Researcher: A glycine in a strand, its backbone open to hydrogen bonding, marks this site on a WYL domain-containing protein from Thalassospira sp. The binder is a nanobody, numbered sequentially along its chain.

The target is: MDMLDFLEDAIDQMRVISITYAPGDRVIEPHALGRTRDGHYVLRAYQTSGATSSGKPEGWKLFRVDRIYDACGLDMKFEFPRPLYNPLDSAMRGGVIAHL

The starting nanobody is: QVQLVESGGGLVQTGDSLRLSCAASGRTDSLYEMGWFRQAPGKERELVAAIIVSSDVTYYADFAKGRFTISRDNAKNMLYLRMSSLKPEDTAVYYCAAYRRTPYTVTFSSYQYWGQGTQVTVSS

A model of the two together, with the target as the first chain:
């Protein structure tokens, strides 16, 4: 399955996923997929556990899709968007592909 | 190729704690994920908690958050579930399960290996 197709499907199904994204594995709730003004694919997700560069393993994150080295759909769904979710994400000025 | 044997179930009272154990044997060297599932009478089997083996990153069903803790002892090939503040609705057969995947492929969890289960009964 292509990574963009996988991420779009995970958003559509509200599925919890794991990703390998430096410095390690992360468990996330994917909320929106889109492109920056410069054309980079980005994923807006709420991280619930795992590795972090900022020291904050839980919270809102923005991931470059081209830096996701591996991904797996987990056997769990989330039911509601996390607080402060903005479907008009300012990081996605090149267009929103999928959102909750 | 992987055998899983649960233990530690039993009859307890509301508010009690209980620790379930799962002994894994066989080809455990490339498991991606291990988890605990439960099935109450008349209900579908549901995930309780899981752990990604290589990184020990965990995730929990909403009903388990704050009450249950999944953990591993890699040297002994053991998976644990510590359950606290037990409620009658936690009554179920609890299963240890494991999932093997090919790394660096985009795929979904599809647990292939299952124990026979251990009964947990929580009385009011």
């Amino acid at each position: 399955m292509d990574m963009l197709d996988f991420l779009e499907d995970a958003i559509d199904q509200m599925r919890v996923i794991s990703i390998t994204y430096a410095p390690g594995d992360r468990v996330i709730e994917p909320h929106a997929l889109g492109r920056t003004r410069d054309g980079h694919y980005v994923l807006r997700a709420y991280q619930t556990s795992g590795a972090t560069s900022s020291g904050k393993p839980e919270g809102w994150k923005l991931f470059r899709v081209d830096r996701i080295y591996d991904a797996c759909g987990l056997d769990m769904k989330f039911e509601f968007p996390r607080p402060l979710y903005n479907p008009l994400d300012s990081a996605m000025r090149g267009g929103v592909i999928a959102h909750l | 190729q992987v055998q899983l044997v649960e233990s530690g179930g039993g009859l307890v009272q509301t508010g009690d704690s209980l620790r379930l154990s799962c002994a894994a044997s066989g080809r455990t060297d490339s498991l991606y994920e291990m988890g605990w599932f439960r099935q109450a009478p008349g209900k579908e089997r549901e995930l309780v908690a899981a752990i990604i083996v290589s990184s020990d990153v965990t995730y929990y069903a909403d009903f388990a958050k704050g009450r249950f803790t999944i953990s591993r002892d890699n040297a002994k090939n053991m998976l644990y579930l510590r359950m606290s503040s037990l409620k009658p609705e936690d009554t179920a057969v609890y299963y240890c399960a494991a999932y093997r995947r090919t790394p660096y492929t985009v795929t979904f969890s599809s647990y292939q290996y299952w124990g026979q289960g251990t009964q947990v009964t929580v009385s009011s």

Modeller: Every structure and binding outcome here is computed, not measured.

Researcher: Is isoleucine in place of the binder's Tyr32, in CDR1, an improvement on the start?

Modeller: No, it is predicted to be a large step backward. Tyr32 hydrogen-bonds to target Ser18 and rests against Cys72. Isoleucine has neither the hydroxyl nor the ring, which may be why this candidate cannot be placed reliably.

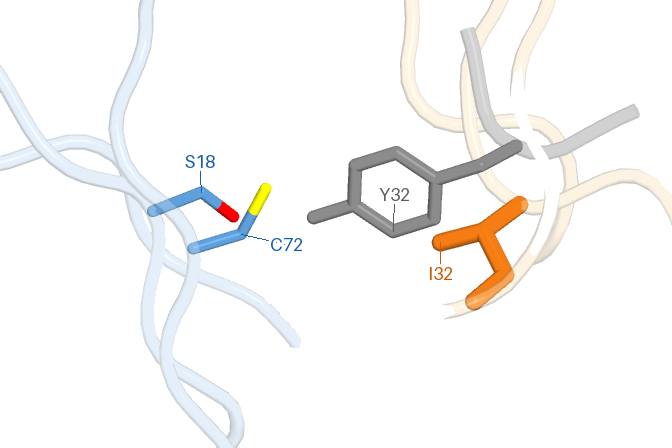
Isoleucine (orange) in place of Tyr32 (gray), with target Ser18 and Cys72 (blue). Each close-up shows one of several predicted models, with close polar atoms joined by dashes; the text counts only contacts that most of the models share.

Researcher: Where does aspartate in place of Tyr32 stand?

Modeller: Far behind the start in predicted binding, with no dependable pose. Aspartate can accept hydrogen bonds but is short and charged, so polarity alone seems a poor substitute for tyrosine.

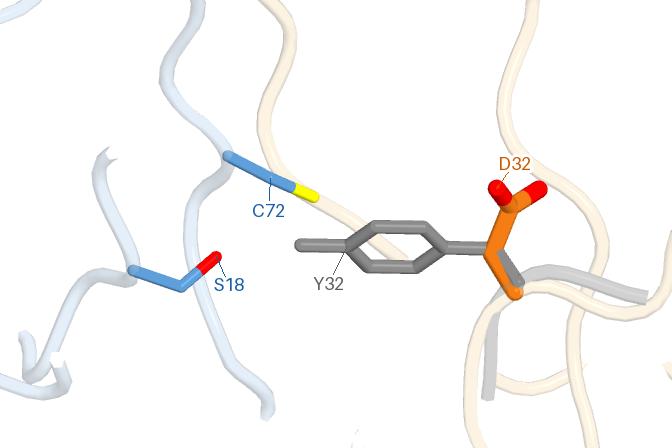
Aspartate in place of Tyr32, with target Ser18 and Cys72.

Researcher: Is tyrosine in place of Ser55, in CDR2, an upgrade or a downgrade?

Modeller: A predicted downgrade. The serine sits against target Asp25 and hydrogen-bonds to it. With tyrosine the placement becomes uncertain, perhaps because the ring needs too much room.

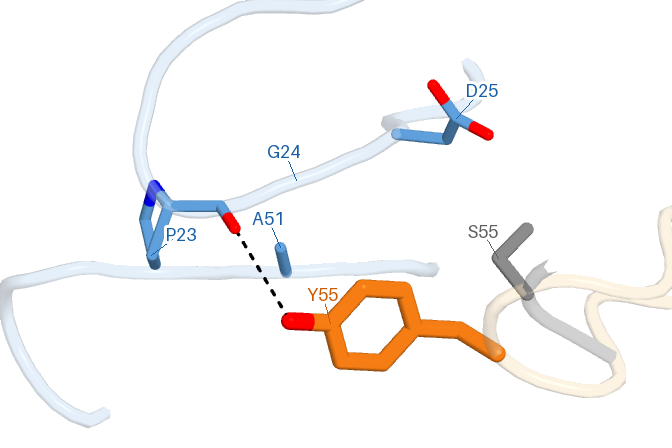
Tyrosine in place of Ser55, with target Pro23, Gly24, Asp25 and Ala51.

Researcher: With proline in place of Tyr99, in CDR3, which way would binding move?

Modeller: Sharply downward, by the prediction. Tyr99 only grazes target Cys72, so contacts hardly explain why no clear pose remains. The tyrosine may help shape CDR3, and proline would also constrain the backbone.

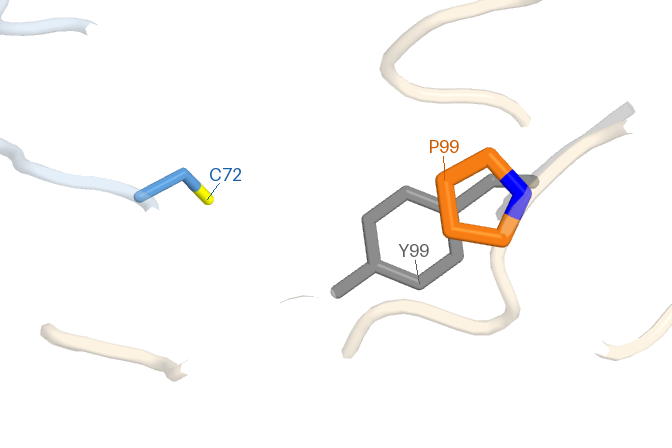
Proline in place of Tyr99, with target Cys72.

Researcher: Is leucine in place of Phe108, in CDR3, favourable or unfavourable?

Modeller: Strongly unfavourable, as modelled. The ring nestles among target Met1, Phe6, Arg15 and Gly73. Leucine is hydrophobic too, yet gives no trustworthy complex, suggesting that this patch needs a broad, flat side chain.

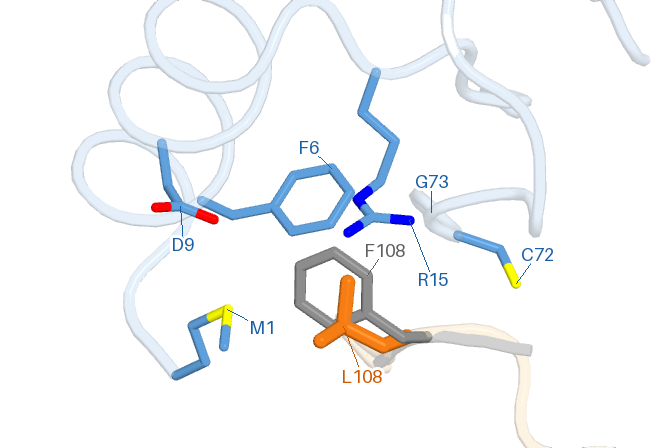
Leucine in place of Phe108, with target residues including Met1, Phe6, Arg15 and Gly73.

Researcher: Is binding better with lysine in place of Ser109, in CDR3, or not?

Modeller: No, it is predicted to be much worse. Ser109 pairs backbone to backbone with target Gly73, and its hydroxyl also bonds to that backbone. Lysine leaves the pose unresolved and is probably too long for such a close approach.

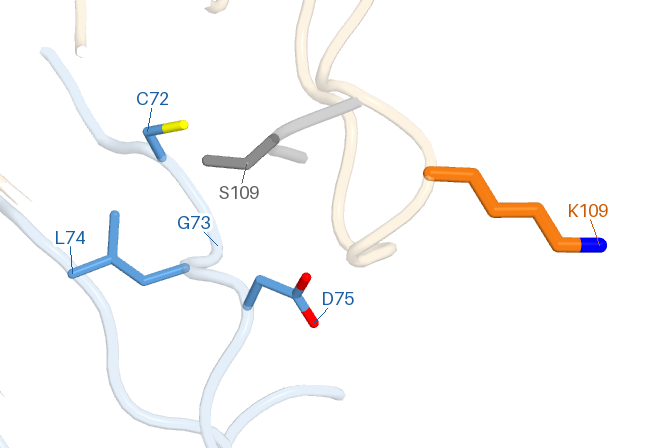
Lysine in place of Ser109, laid onto the earlier design's pose, with target Cys72, Gly73, Leu74 and Asp75.

Researcher: Is lysine in place of Tyr99 an improvement?

Modeller: No, a computed step backward. The light touch on target Cys72 gives way to an uncertain pose. Since flexible lysine and rigid proline both lose ground, the tyrosine itself may support the loop.

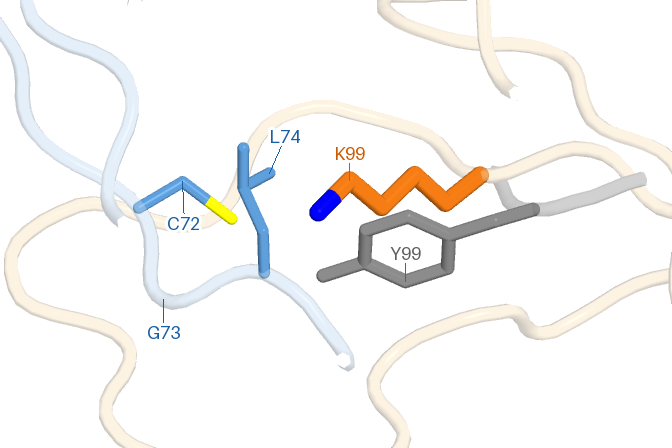
Lysine in place of Tyr99, with target Cys72, Gly73 and Leu74.

Researcher: Where does isoleucine in place of Thr107, in CDR3, stand?

Modeller: Far behind the start in the prediction, with no settled placement. Thr107 bonds to target Gly73 through backbone atoms, which isoleucine also has, so that contact does not explain the loss.

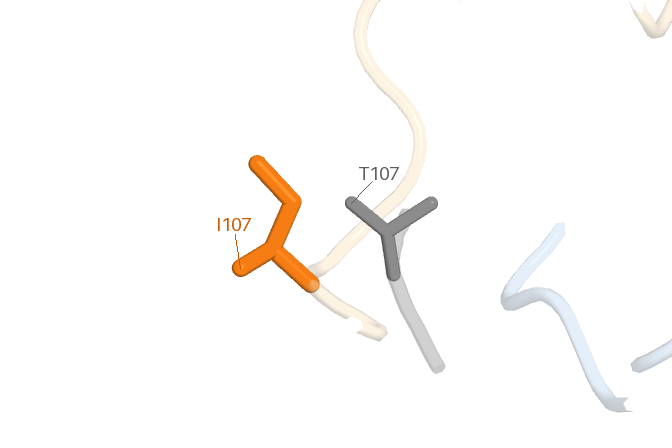
Isoleucine in place of Thr107, with no target residue near enough to draw.

Researcher: Is leucine in place of Tyr32 an upgrade or a downgrade?

Modeller: A large predicted downgrade, without a reliable pose. Like isoleucine and aspartate, leucine presumably cannot both reach target Ser18 and cover Cys72.

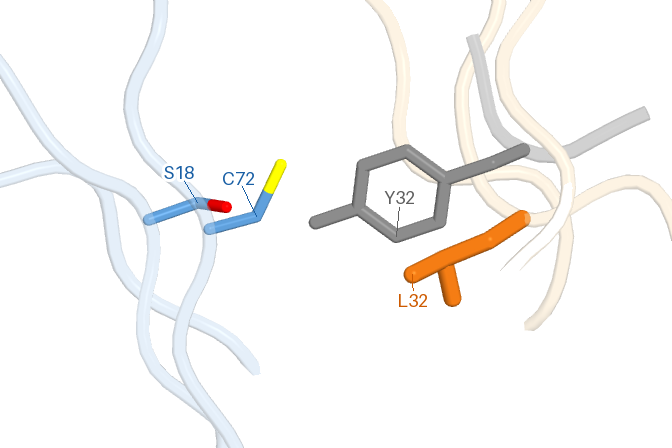
Leucine in place of Tyr32, with target Ser18 and Cys72.

Researcher: With arginine in place of Ser54, in CDR2, which way would binding move?

Modeller: Upward, the prediction says. Serine only brushes target Asp25, whereas arginine forms salt bridges with Asp25 and Asp70 and hydrogen-bonds to Thr20. Its reach and positive charge appear to suit this acidic patch, although binder Val57 loses contact with target Val27. This candidate becomes the best design so far.

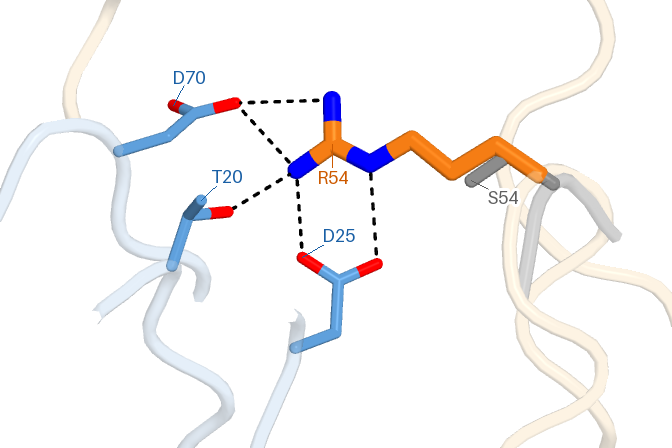
Arginine in place of Ser54, with target Thr20, Asp25 and Asp70.

Researcher: On that design, is asparagine in place of Arg101, in CDR3, favourable or unfavourable?

Modeller: Neither; it looks neutral in the model. Arg101 makes a salt bridge with target Asp70, bonds to the Ala71 backbone and touches Cys72. Asparagine holds no lasting contact. Binder Tyr104 also loses its backbone bond to Asp70, while binder Thr107 gains contact with Cys72, possibly compensating. Arg101 stays.

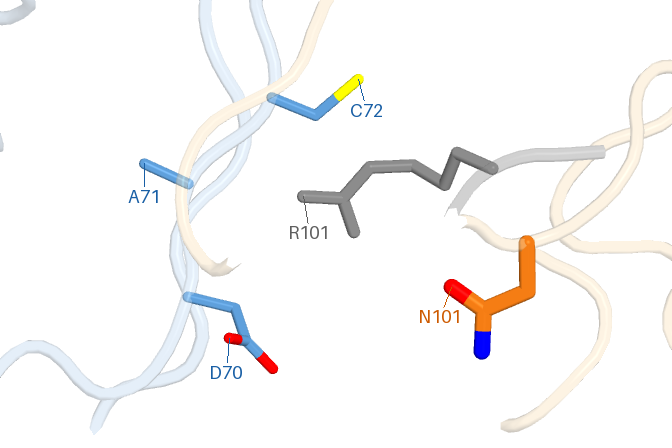
Asparagine in place of Arg101, with target Asp70, Ala71 and Cys72.

Researcher: Is binding better with leucine in place of Arg54, or not?

Modeller: No, it is expected to be far worse. The links to target Thr20, Asp25 and Asp70 vanish, and leucine makes no stable contact instead. An uncharged, greasy side chain seems to offer this patch little.

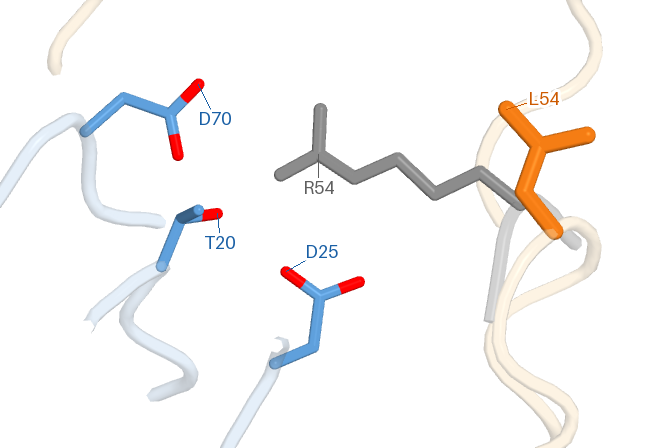
Leucine in place of Arg54, with target Thr20, Asp25 and Asp70.

Researcher: Is valine in place of Arg101 an improvement on the best design so far?

Modeller: No, a large predicted step backward, with the pose in doubt. Asparagine gives up the contacts with target Asp70, Ala71 and Cys72 at no evident cost, so their loss is not explanation enough. Valine's branched, hydrophobic shape may disturb the loop.

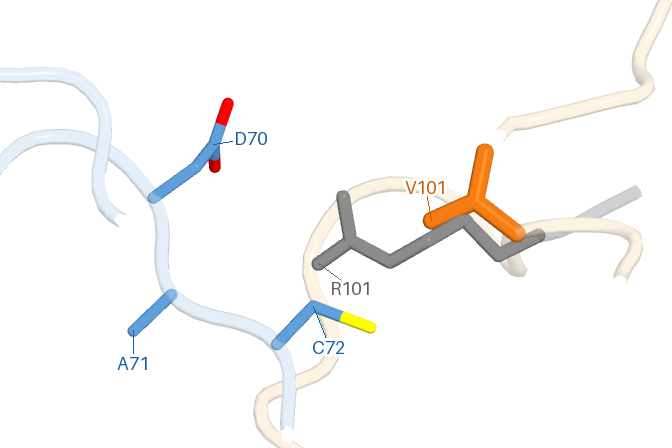
Valine in place of Arg101, with target Asp70, Ala71 and Cys72.

Researcher: Where does tyrosine in place of Thr105, in CDR3, stand?

Modeller: Ahead of the best design so far, as computed. Threonine merely skims target Asp70 and Ala71; tyrosine lies against Asp70 and pairs its backbone with that of Ala71. Contact with target Cys72 passes from binder Arg101 to Thr107, and binder Tyr104 loses its backbone bond to Asp70. The loop seems better seated along the target strand, and Tyr105 is kept alongside Arg54.

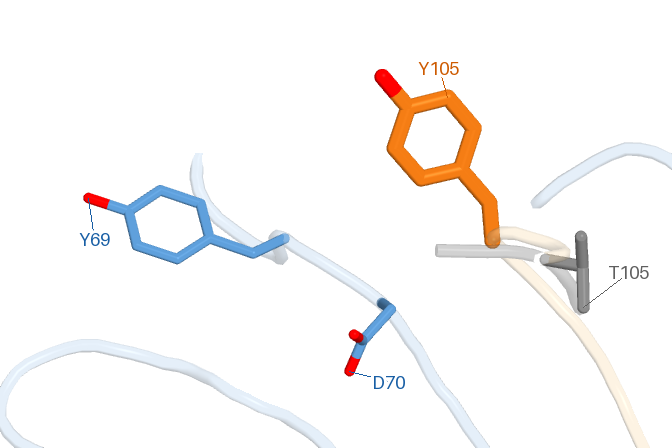
Tyrosine in place of Thr105, with target Tyr69 and Asp70.

Researcher: Is alanine in place of Thr58, in CDR2, an upgrade or a downgrade?

Modeller: A predicted upgrade. The backbone hydrogen bond to target Ser49 survives, and binder Ser109 gains a bond to the backbone of target Asp75. The local contacts do not explain the gain, though a smaller side chain might let the binder settle differently. Ala58 is carried forward.

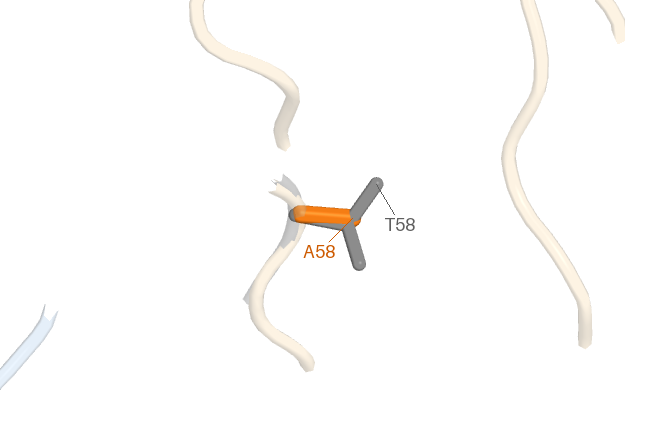
Alanine in place of Thr58, with no target residue near enough to draw.

Researcher: With serine in place of Phe108, which way would binding move?

Modeller: Steeply downward in the model, and no credible pose emerges. Small, polar serine probably leaves the patch around target Met1, Phe6, Arg15 and Gly73 unfilled. Together with leucine, this points to a need for the ring.

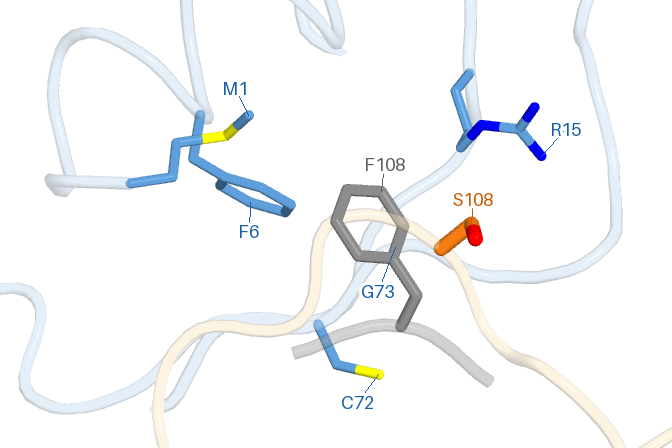
Serine in place of Phe108, with target Met1, Phe6, Arg15, Cys72 and Gly73.

Researcher: Is arginine in place of Ile52, in CDR2, favourable or unfavourable?

Modeller: Highly unfavourable for predicted binding. Isoleucine rests against target Asp25. Arginine forms a salt bridge with it and a hydrogen bond to Ser18, but binder Tyr105 loses its packing against target Met3. The cost of accommodating a long, charged side chain near Arg54 may outweigh the new bonds.

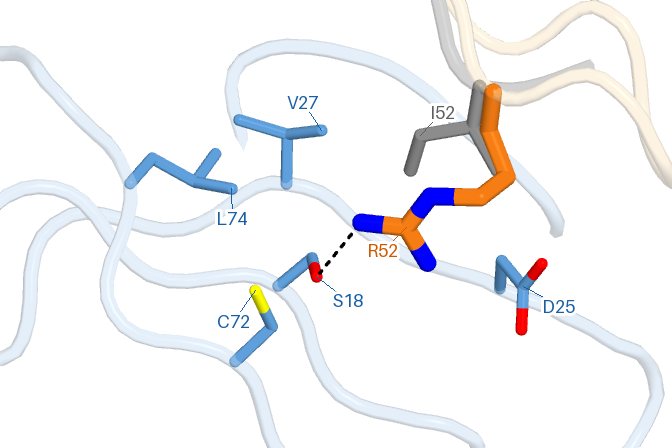
Arginine in place of Ile52, with target Ser18, Asp25, Val27, Cys72 and Leu74.

Researcher: Which design is best overall?

Modeller: The one with the replacements Arg54, Ala58 and Tyr105. It is predicted to bind far better than the start, with a confidently modelled interface.

Its sequence is: QVQLVESGGGLVQTGDSLRLSCAASGRTDSLYEMGWFRQAPGKERELVAAIIVRSDVAYYADFAKGRFTISRDNAKNMLYLRMSSLKPEDTAVYYCAAYRRTPYYVTFSSYQYWGQGTQVTVSS

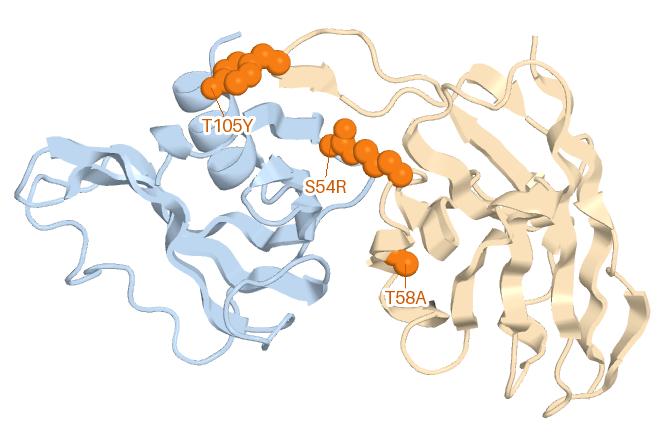
The whole final complex, with the target pale blue, the binder pale orange and the side chains that differ from the start as orange spheres.

Researcher: What does this target want from a binder?

Modeller: The predictions favour a CDR3 that pairs its backbone with target Ala71 and Gly73, through Tyr105, Thr107 and Ser109. Alongside, binder Tyr105, Val106 and aromatic Phe108 cover the hydrophobic surface of target Met1, Met3 and Phe6.

In CDR2, they favour a long, positive side chain at 54, which in the final design reaches target Thr20 and Asp25, and small ones at 55 and 58. Binder Tyr59 covers target Val27, Leu74 and Met76. Binder Arg101 pairs with target Asp70, though asparagine does about as well there.

They argue against giving up the binder's rings at 32, 99 and 108, and against arginine at 52, leucine at 54, tyrosine at 55, valine at 101, isoleucine at 107 and lysine at 109. Added positive charge appears to need careful placement: it helps at 54, but hurts at 52 despite reaching the same aspartate.